The surface this binder covers on its target, a MarR family DNA-binding transcriptional regulator from Bacillota, is made of helices and the loops beside them. On one side, a helix near the start of the chain offers a methionine, a glycine and a phenylalanine among polar neighbours. A serine and glycine loop leads into a helix bearing a lysine, and an acidic loop runs into another helix that carries an asparagine and an arginine.

The target sequence is: MTLHYQLMRTHTALGRRIFARAQKELGLSSGQPKVLDALLENEGSDQKTLAKLCEIEQATLGNIIMRMEENGLVERRQKAGNRRSFYVYLTEHGKTVAEQMKVIFDEEDTNALQLLSKDEQQLAEELLDKIWQGINNISGGDKA

The starting design, a helical minibinder of 81 residues, is: MTDPEKAKDAIDDVEGLAVFYNLPPKATAALMNRLRDSVDKGEDLDVVYQALIDYLNEYAMYMPQEAEDEIAKIEAVRAAS

The predicted pose of the binder on its target:
């Protein structure tokens, strides 16, 4: 059994369920759930900050935000004295959709974890975080 | 919708899948920006659609049903143009 295969198949299976529900229940395009999730906790962030939170390029986020604004999910505002940065806010409709999307995320996470005890769920999160940290620190070489 | 607008919608759809499935962000952004620029310059949209299909086939193992469905949408748009 290899780690990369298990991570790939698990991510694909969970992602398929989440995307199908987001599209069918909320009419969302596939890029929008991730951005909505980030905005629920980080409303009023600029696009650069949101792109970092979503782990995508700023240009990619800009395109997604433009579509979301056209569909009435978000609005962009400028702050006084800063004409080069836009700050992204959920509309009232956007907040409703984002809360419904969070319910989908929570339900699919619960379903995915159903065979694990509470202690196993906590350990799995800790182990995945350690694996992620190890991957992101490999190029550093030393234990800096 | 105009033909360029349909092509931009196809670019948006594929970009959204790449975001959702955590496909390589720099390579994805570079391709999508190049394809949008091609549409804006009035270049051949068939080349844009083929590039999107090639990208979907390249990453199909991570999103096999979604890639198949999106390829079918793009081919329907090509056939209708």

All structures and binding changes here come from a computer's prediction of each variant's interface, and none is measured.

What happens with F to I at position 20, in the binder's first helix? The variant is a far poorer predicted binder. F20 lies against the target's G15, I18, F19 and S30, whereas the isoleucine variant cannot be placed reliably on the target. Both side chains are hydrophobic, so shape may be the trouble: isoleucine branches right beside the backbone.

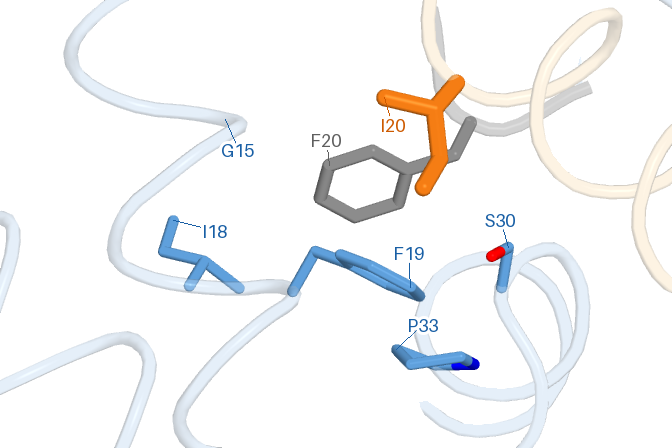
F to I at position 20, with the old side chain gray, the new one orange, and target residues G15, I18, F19, S30 and P33 blue. The close-ups each come from a single predicted structure, whose polar contacts are dashed; the text goes by what most predictions agree on, which may be fewer bonds.

How about E to N at position 15, in the same helix? This is expected to hurt. E15 rests on the target's T60 and hydrogen bonds to its N63. Asparagine is shorter and uncharged and may fail to reach them, though the modelled complex is too uncertain to confirm this.

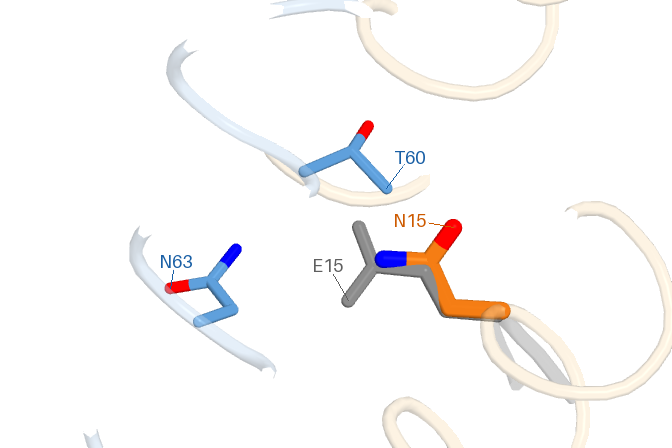
E to N at position 15, beside target residues T60 and N63.

What does Y to W at position 21, at the end of that helix, do? It is predicted to boost binding, and this variant becomes the working design. Tyrosine touches the target's H11 and G15 and hydrogen bonds to the backbone of its R16. Tryptophan gives up that bond but spreads across target residues H11, T12, G15 and R16, while its own backbone bonds to H11. The larger ring probably makes better use of the room that a glycine leaves on a helix surface.

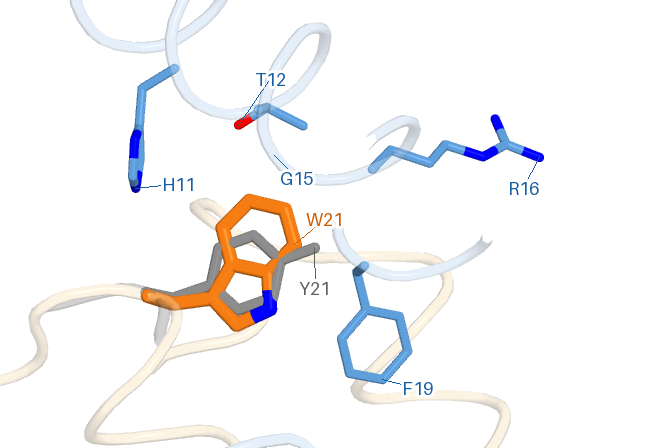
Y to W at position 21, with target residues H11, T12, G15, R16 and F19.

And M to P at position 61, in the third helix? The edit is predicted to diminish binding. Methionine packs against the target's M8, while proline only grazes M8 and T12. The binder's Y62 also slips off target M8, and its W21 loses the bond to target H11. Proline lacks a backbone NH and may distort the helix, which would explain why the effect spreads.

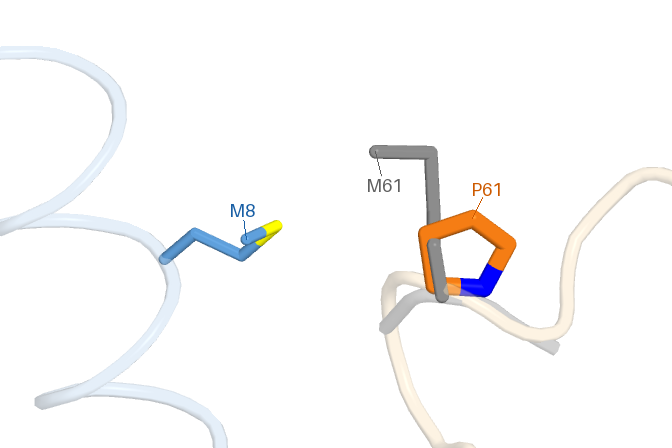
M to P at position 61, next to target residue M8.

What follows from E to V at position 66, in the fourth helix? Predicted binding is greatly diminished. Glutamate leans on the target's F19, but valine finds no lasting partner. Elsewhere, binder D9 loses its salt bridge to target R67, binder V19 its packing on target K34, and binder W21 its bond to target H11. A long acidic side chain plausibly suits this spot, near the target's R16, better than a short branched one.

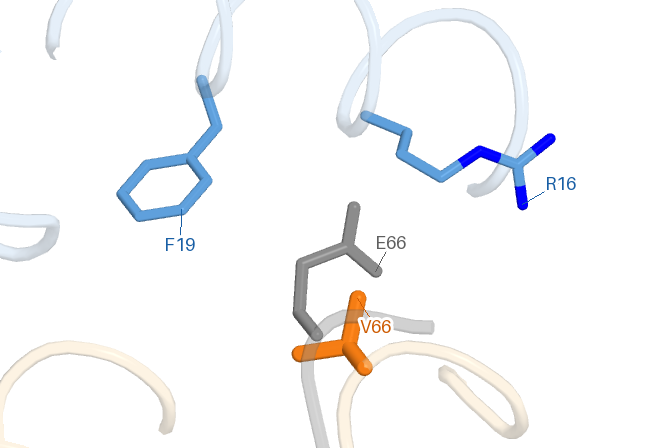
E to V at position 66, with target residues R16 and F19.

How does A to Y at position 29, in the second helix, fare? It gives a poorer predicted binder. Tyrosine keeps alanine's contact with the target's E57 and reaches its A59, and the binder's D12 and E15 gain contacts with target R67 and T60. However, the binder's V19 and R36 stop packing on target K34 and N63. The bulky ring may shift the binder, so that the new contacts come at a cost.

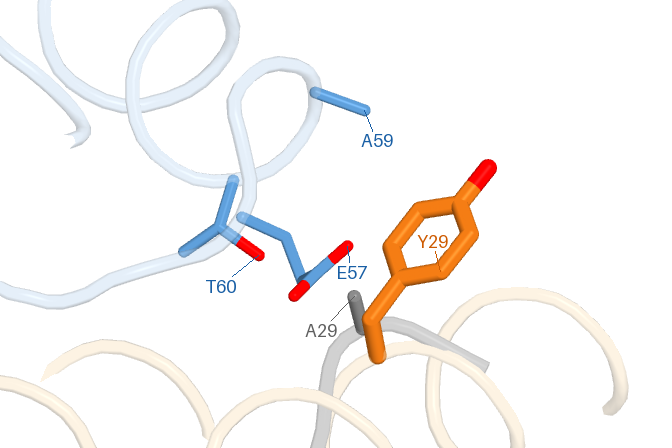
A to Y at position 29, near target residues E57, A59 and T60.

What if A to L at position 29 comes with P to A at position 64, in the fourth helix? The pair is expected to hurt badly. Beforehand, A29 touches the target's E57 and P64 just brushes its T12; afterwards, no dependable binding arrangement emerges. Crowding at position 29 would agree with the tyrosine result, but the effects of the two edits cannot be separated.

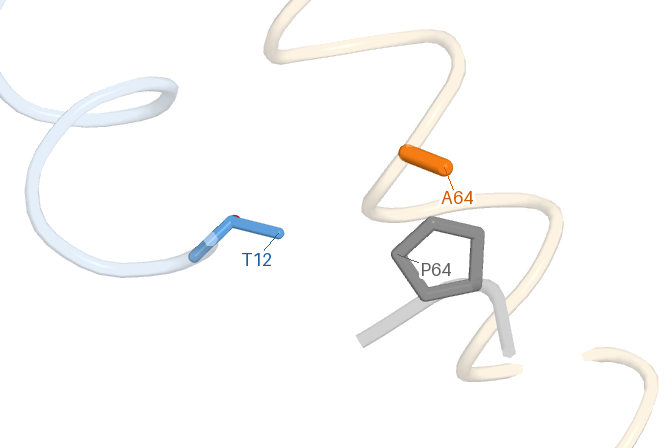
P to A at position 64, near target residue T12, with the variant laid onto the earlier design's pose.

What of E to I at position 66? This is predicted to be very harmful. Isoleucine packs on the target's F19 as glutamate does, yet the binder's M61 and Y62 both leave target M8, and its W21 loses the bond to target H11. Touching F19 is evidently not enough. Valine and isoleucine both remove the charge and add a branch near the backbone, and either change could be responsible.

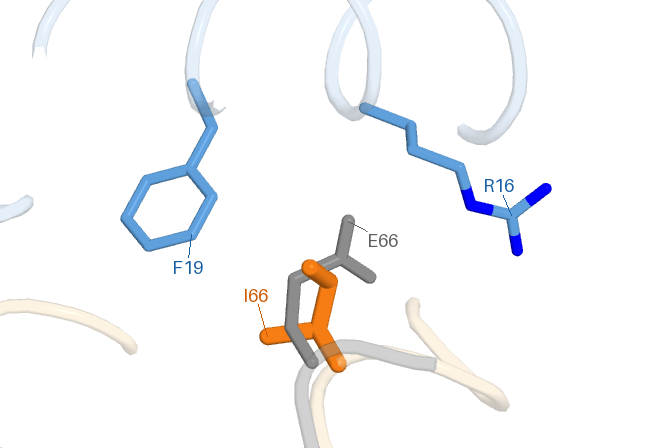
E to I at position 66, alongside target residues R16 and F19.

Where does Y to S at position 62, in the third helix, lead? It leads to a poorer predicted binder. The backbone hydrogen bond to the target's T12 survives, but serine cannot replace the ring's packing on target M8, and binder W21 again loses its bond to target H11. Together with the proline result next door, this suggests that M8 is best covered by sizeable hydrophobic groups.

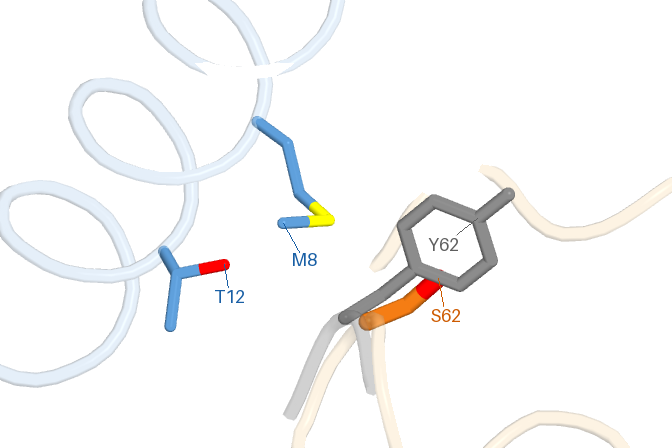
Y to S at position 62, with target residues M8 and T12.

What comes of pairing W to F at position 21 with P to N at position 25, in the second helix? Together they are predicted to diminish binding sharply. In the working design, W21 spans the target's H11, T12, G15 and R16, and P25 sits on its I56. The variant has no trustworthy placement to compare. Both edits shed nonpolar surface, and either or both may be to blame.

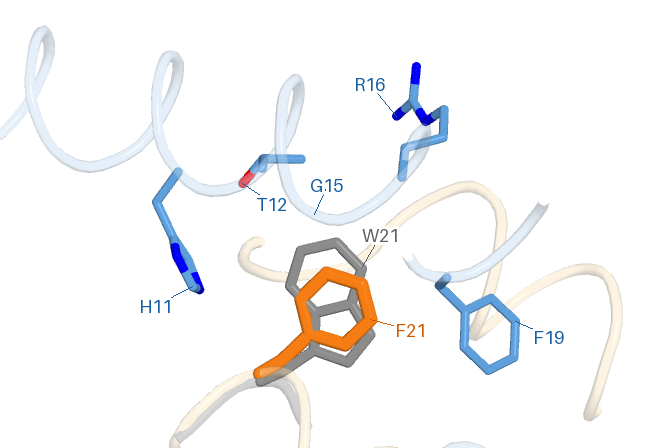
W to F at position 21, among target residues H11, T12, G15, R16 and F19.

And P to V at position 25, on its own? The result is a much poorer predicted binder. Valine might seem able to take over proline's contact with the target's I56, but the binder's position becomes uncertain. Proline's rigid ring may matter for shaping the start of the second helix, a job that hydrophobicity alone cannot do.

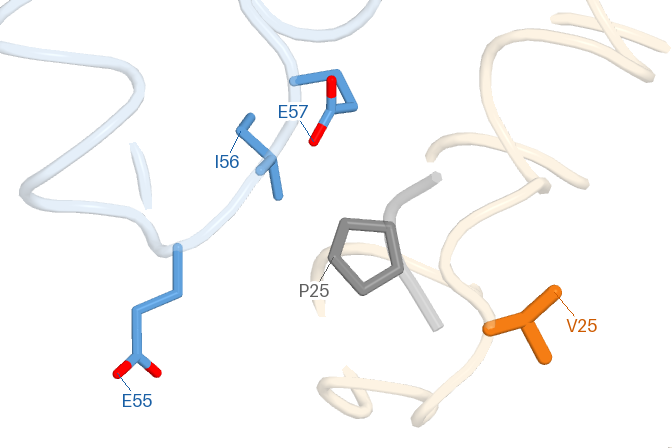
P to V at position 25, near target residues E55, I56 and E57, with the variant laid onto the earlier design's pose.

What is the effect of N to D at position 22, in the loop after the first helix? It is predicted to be harmless but no real help, so the working design keeps asparagine. A hydrogen bond to the target's K34 becomes a salt bridge. Exposed charge pairs often gain little, because both partners must give up water, and that may be the case here.

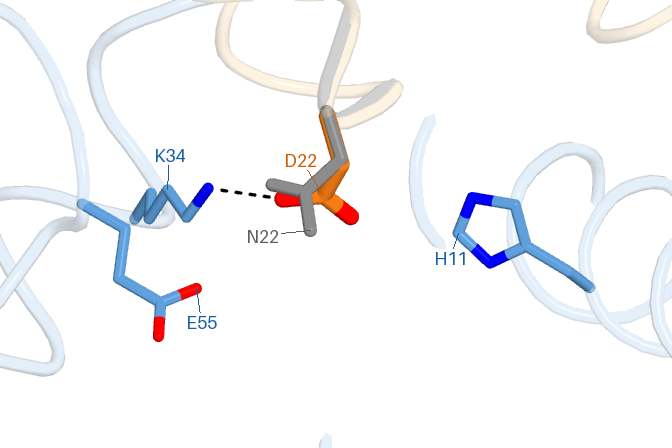
N to D at position 22, with target residues H11, K34 and E55.

How do D to E at position 9 and F to Q at position 20, both in the first helix, do together? They make a better predicted binder, and both enter the working design. D9 has a salt bridge with the target's R67, while E9 holds no consistent contact. Q20 gives up phenylalanine's packing on target G15 and I18, stays against F19 and S30, and adds hydrogen bonds to S30 and the backbone of G31.

Around them, the binder's D12, E15 and W21 gain packing on target R67, N63 and F19, respectively. Binder G16 and L17 lose their backbone bonds to target S30, and L17 leaves target F19. Polar pairing with the loop is an appealing explanation, but this variant cannot assign the credit to either edit.

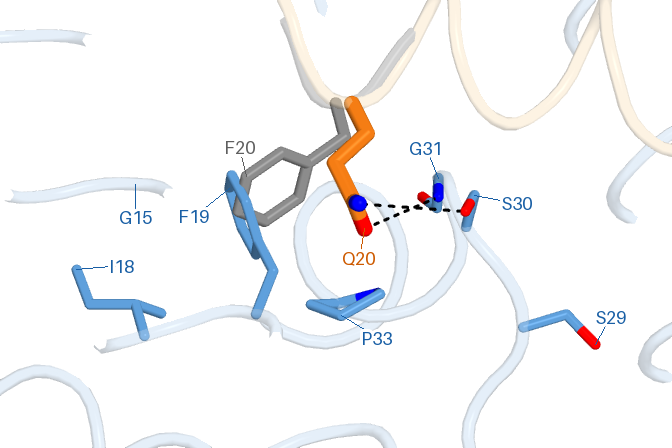
F to Q at position 20, with target residues including G15, I18, F19, S30 and G31.

What about Q to N at position 20? This is expected to help, and it is carried into the working design. Like glutamine, asparagine packs on the target's F19 and S30 and hydrogen bonds to S30 and the G31 backbone. Next door, binder V19 gains packing on target K34. The unchanged partners at position 20 do not explain the gain, though a shorter amide may seat the helix more snugly and has less flexibility to lose.

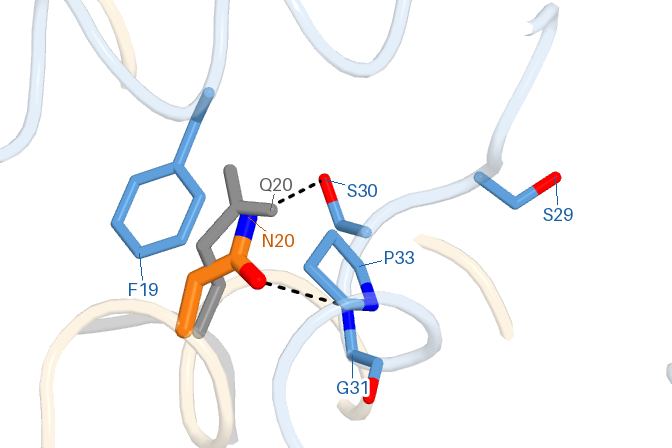
Q to N at position 20, beside target residues F19, S29, S30, G31 and P33.

What happens when E to Q at position 15 joins K to T at position 26, in the second helix? The combination is predicted to be very harmful. Q15 stays on the target's T60 and hydrogen bonds to it, but loses glutamate's hold on target N63. T26 hydrogen bonds to target E57, where lysine had packed. Each edit removes a charge, and the new bonds apparently fail to compensate, though neither edit's share is known.

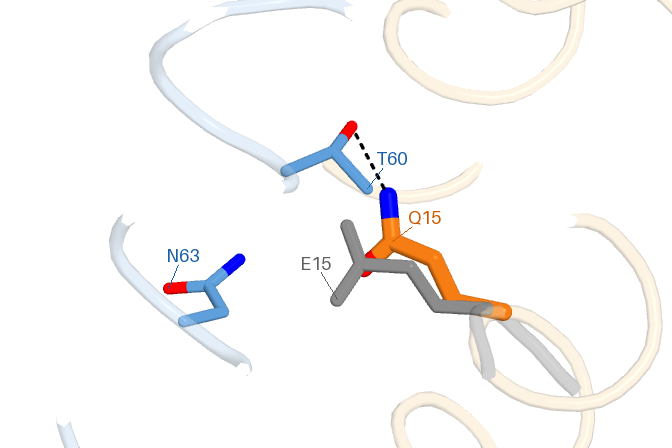
E to Q at position 15, with target residues T60 and N63.

And D to G at position 12, in the first helix? Predicted binding is essentially unchanged, and the working design keeps aspartate. D12 packs against the target's R67 and forms a salt bridge with it, whereas glycine offers a backbone hydrogen bond. That substitute may suffice, or the salt bridge may be worth little to begin with.

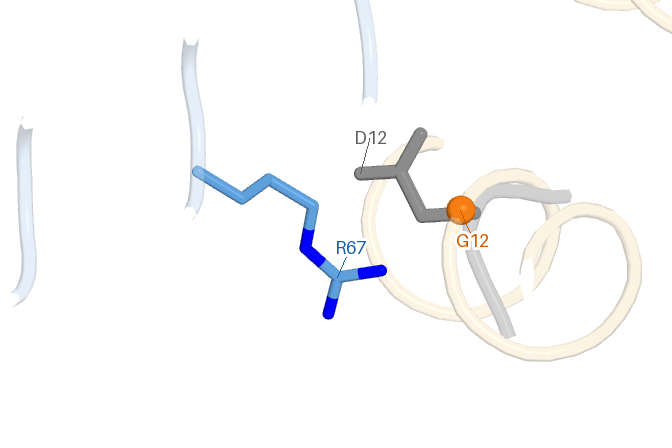
D to G at position 12, next to target residue R67.

The best design overall therefore carries D to E at position 9, F to N at position 20 (by way of glutamine) and Y to W at position 21. It is a far better predicted binder than the starting design, and its interface is modelled with confidence.

Its sequence is: MTDPEKAKEAIDDVEGLAVNWNLPPKATAALMNRLRDSVDKGEDLDVVYQALIDYLNEYAMYMPQEAEDEIAKIEAVRAAS

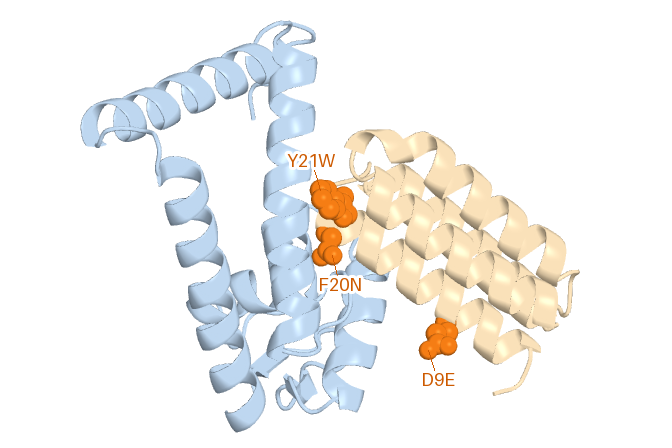
The whole final complex, with the target pale blue, the binder pale orange, and side chains that differ from the start as orange spheres.

What, then, does this target want from a binder? The predictions favor an interface built around the end of the binder's first helix. Position 21 suits tryptophan, whose broad ring covers the target helix from H11 to F19. Position 20 suits a short amide that bonds to target S30 and G31, while the neighbouring V19 nestles against target G31, K34, I56 and I64.

Around that centre, the predictions favor glutamate at position 15, reaching target T60 and N63, and glutamate at position 66, which in the final design forms a salt bridge with target R16. They also favor proline at position 25 against target I56, a small residue at position 29 by target E57, and methionine and tyrosine at positions 61 and 62 over target M8. Positions 12 and 22 look more forgiving, since exchanging a salt bridge and a hydrogen bond changes little at either.

The choices to avoid, on these predictions, are side chains that branch beside the backbone at positions 20, 25 and 66, asparagine at 15, bulk at 29, proline at 61 and serine at 62.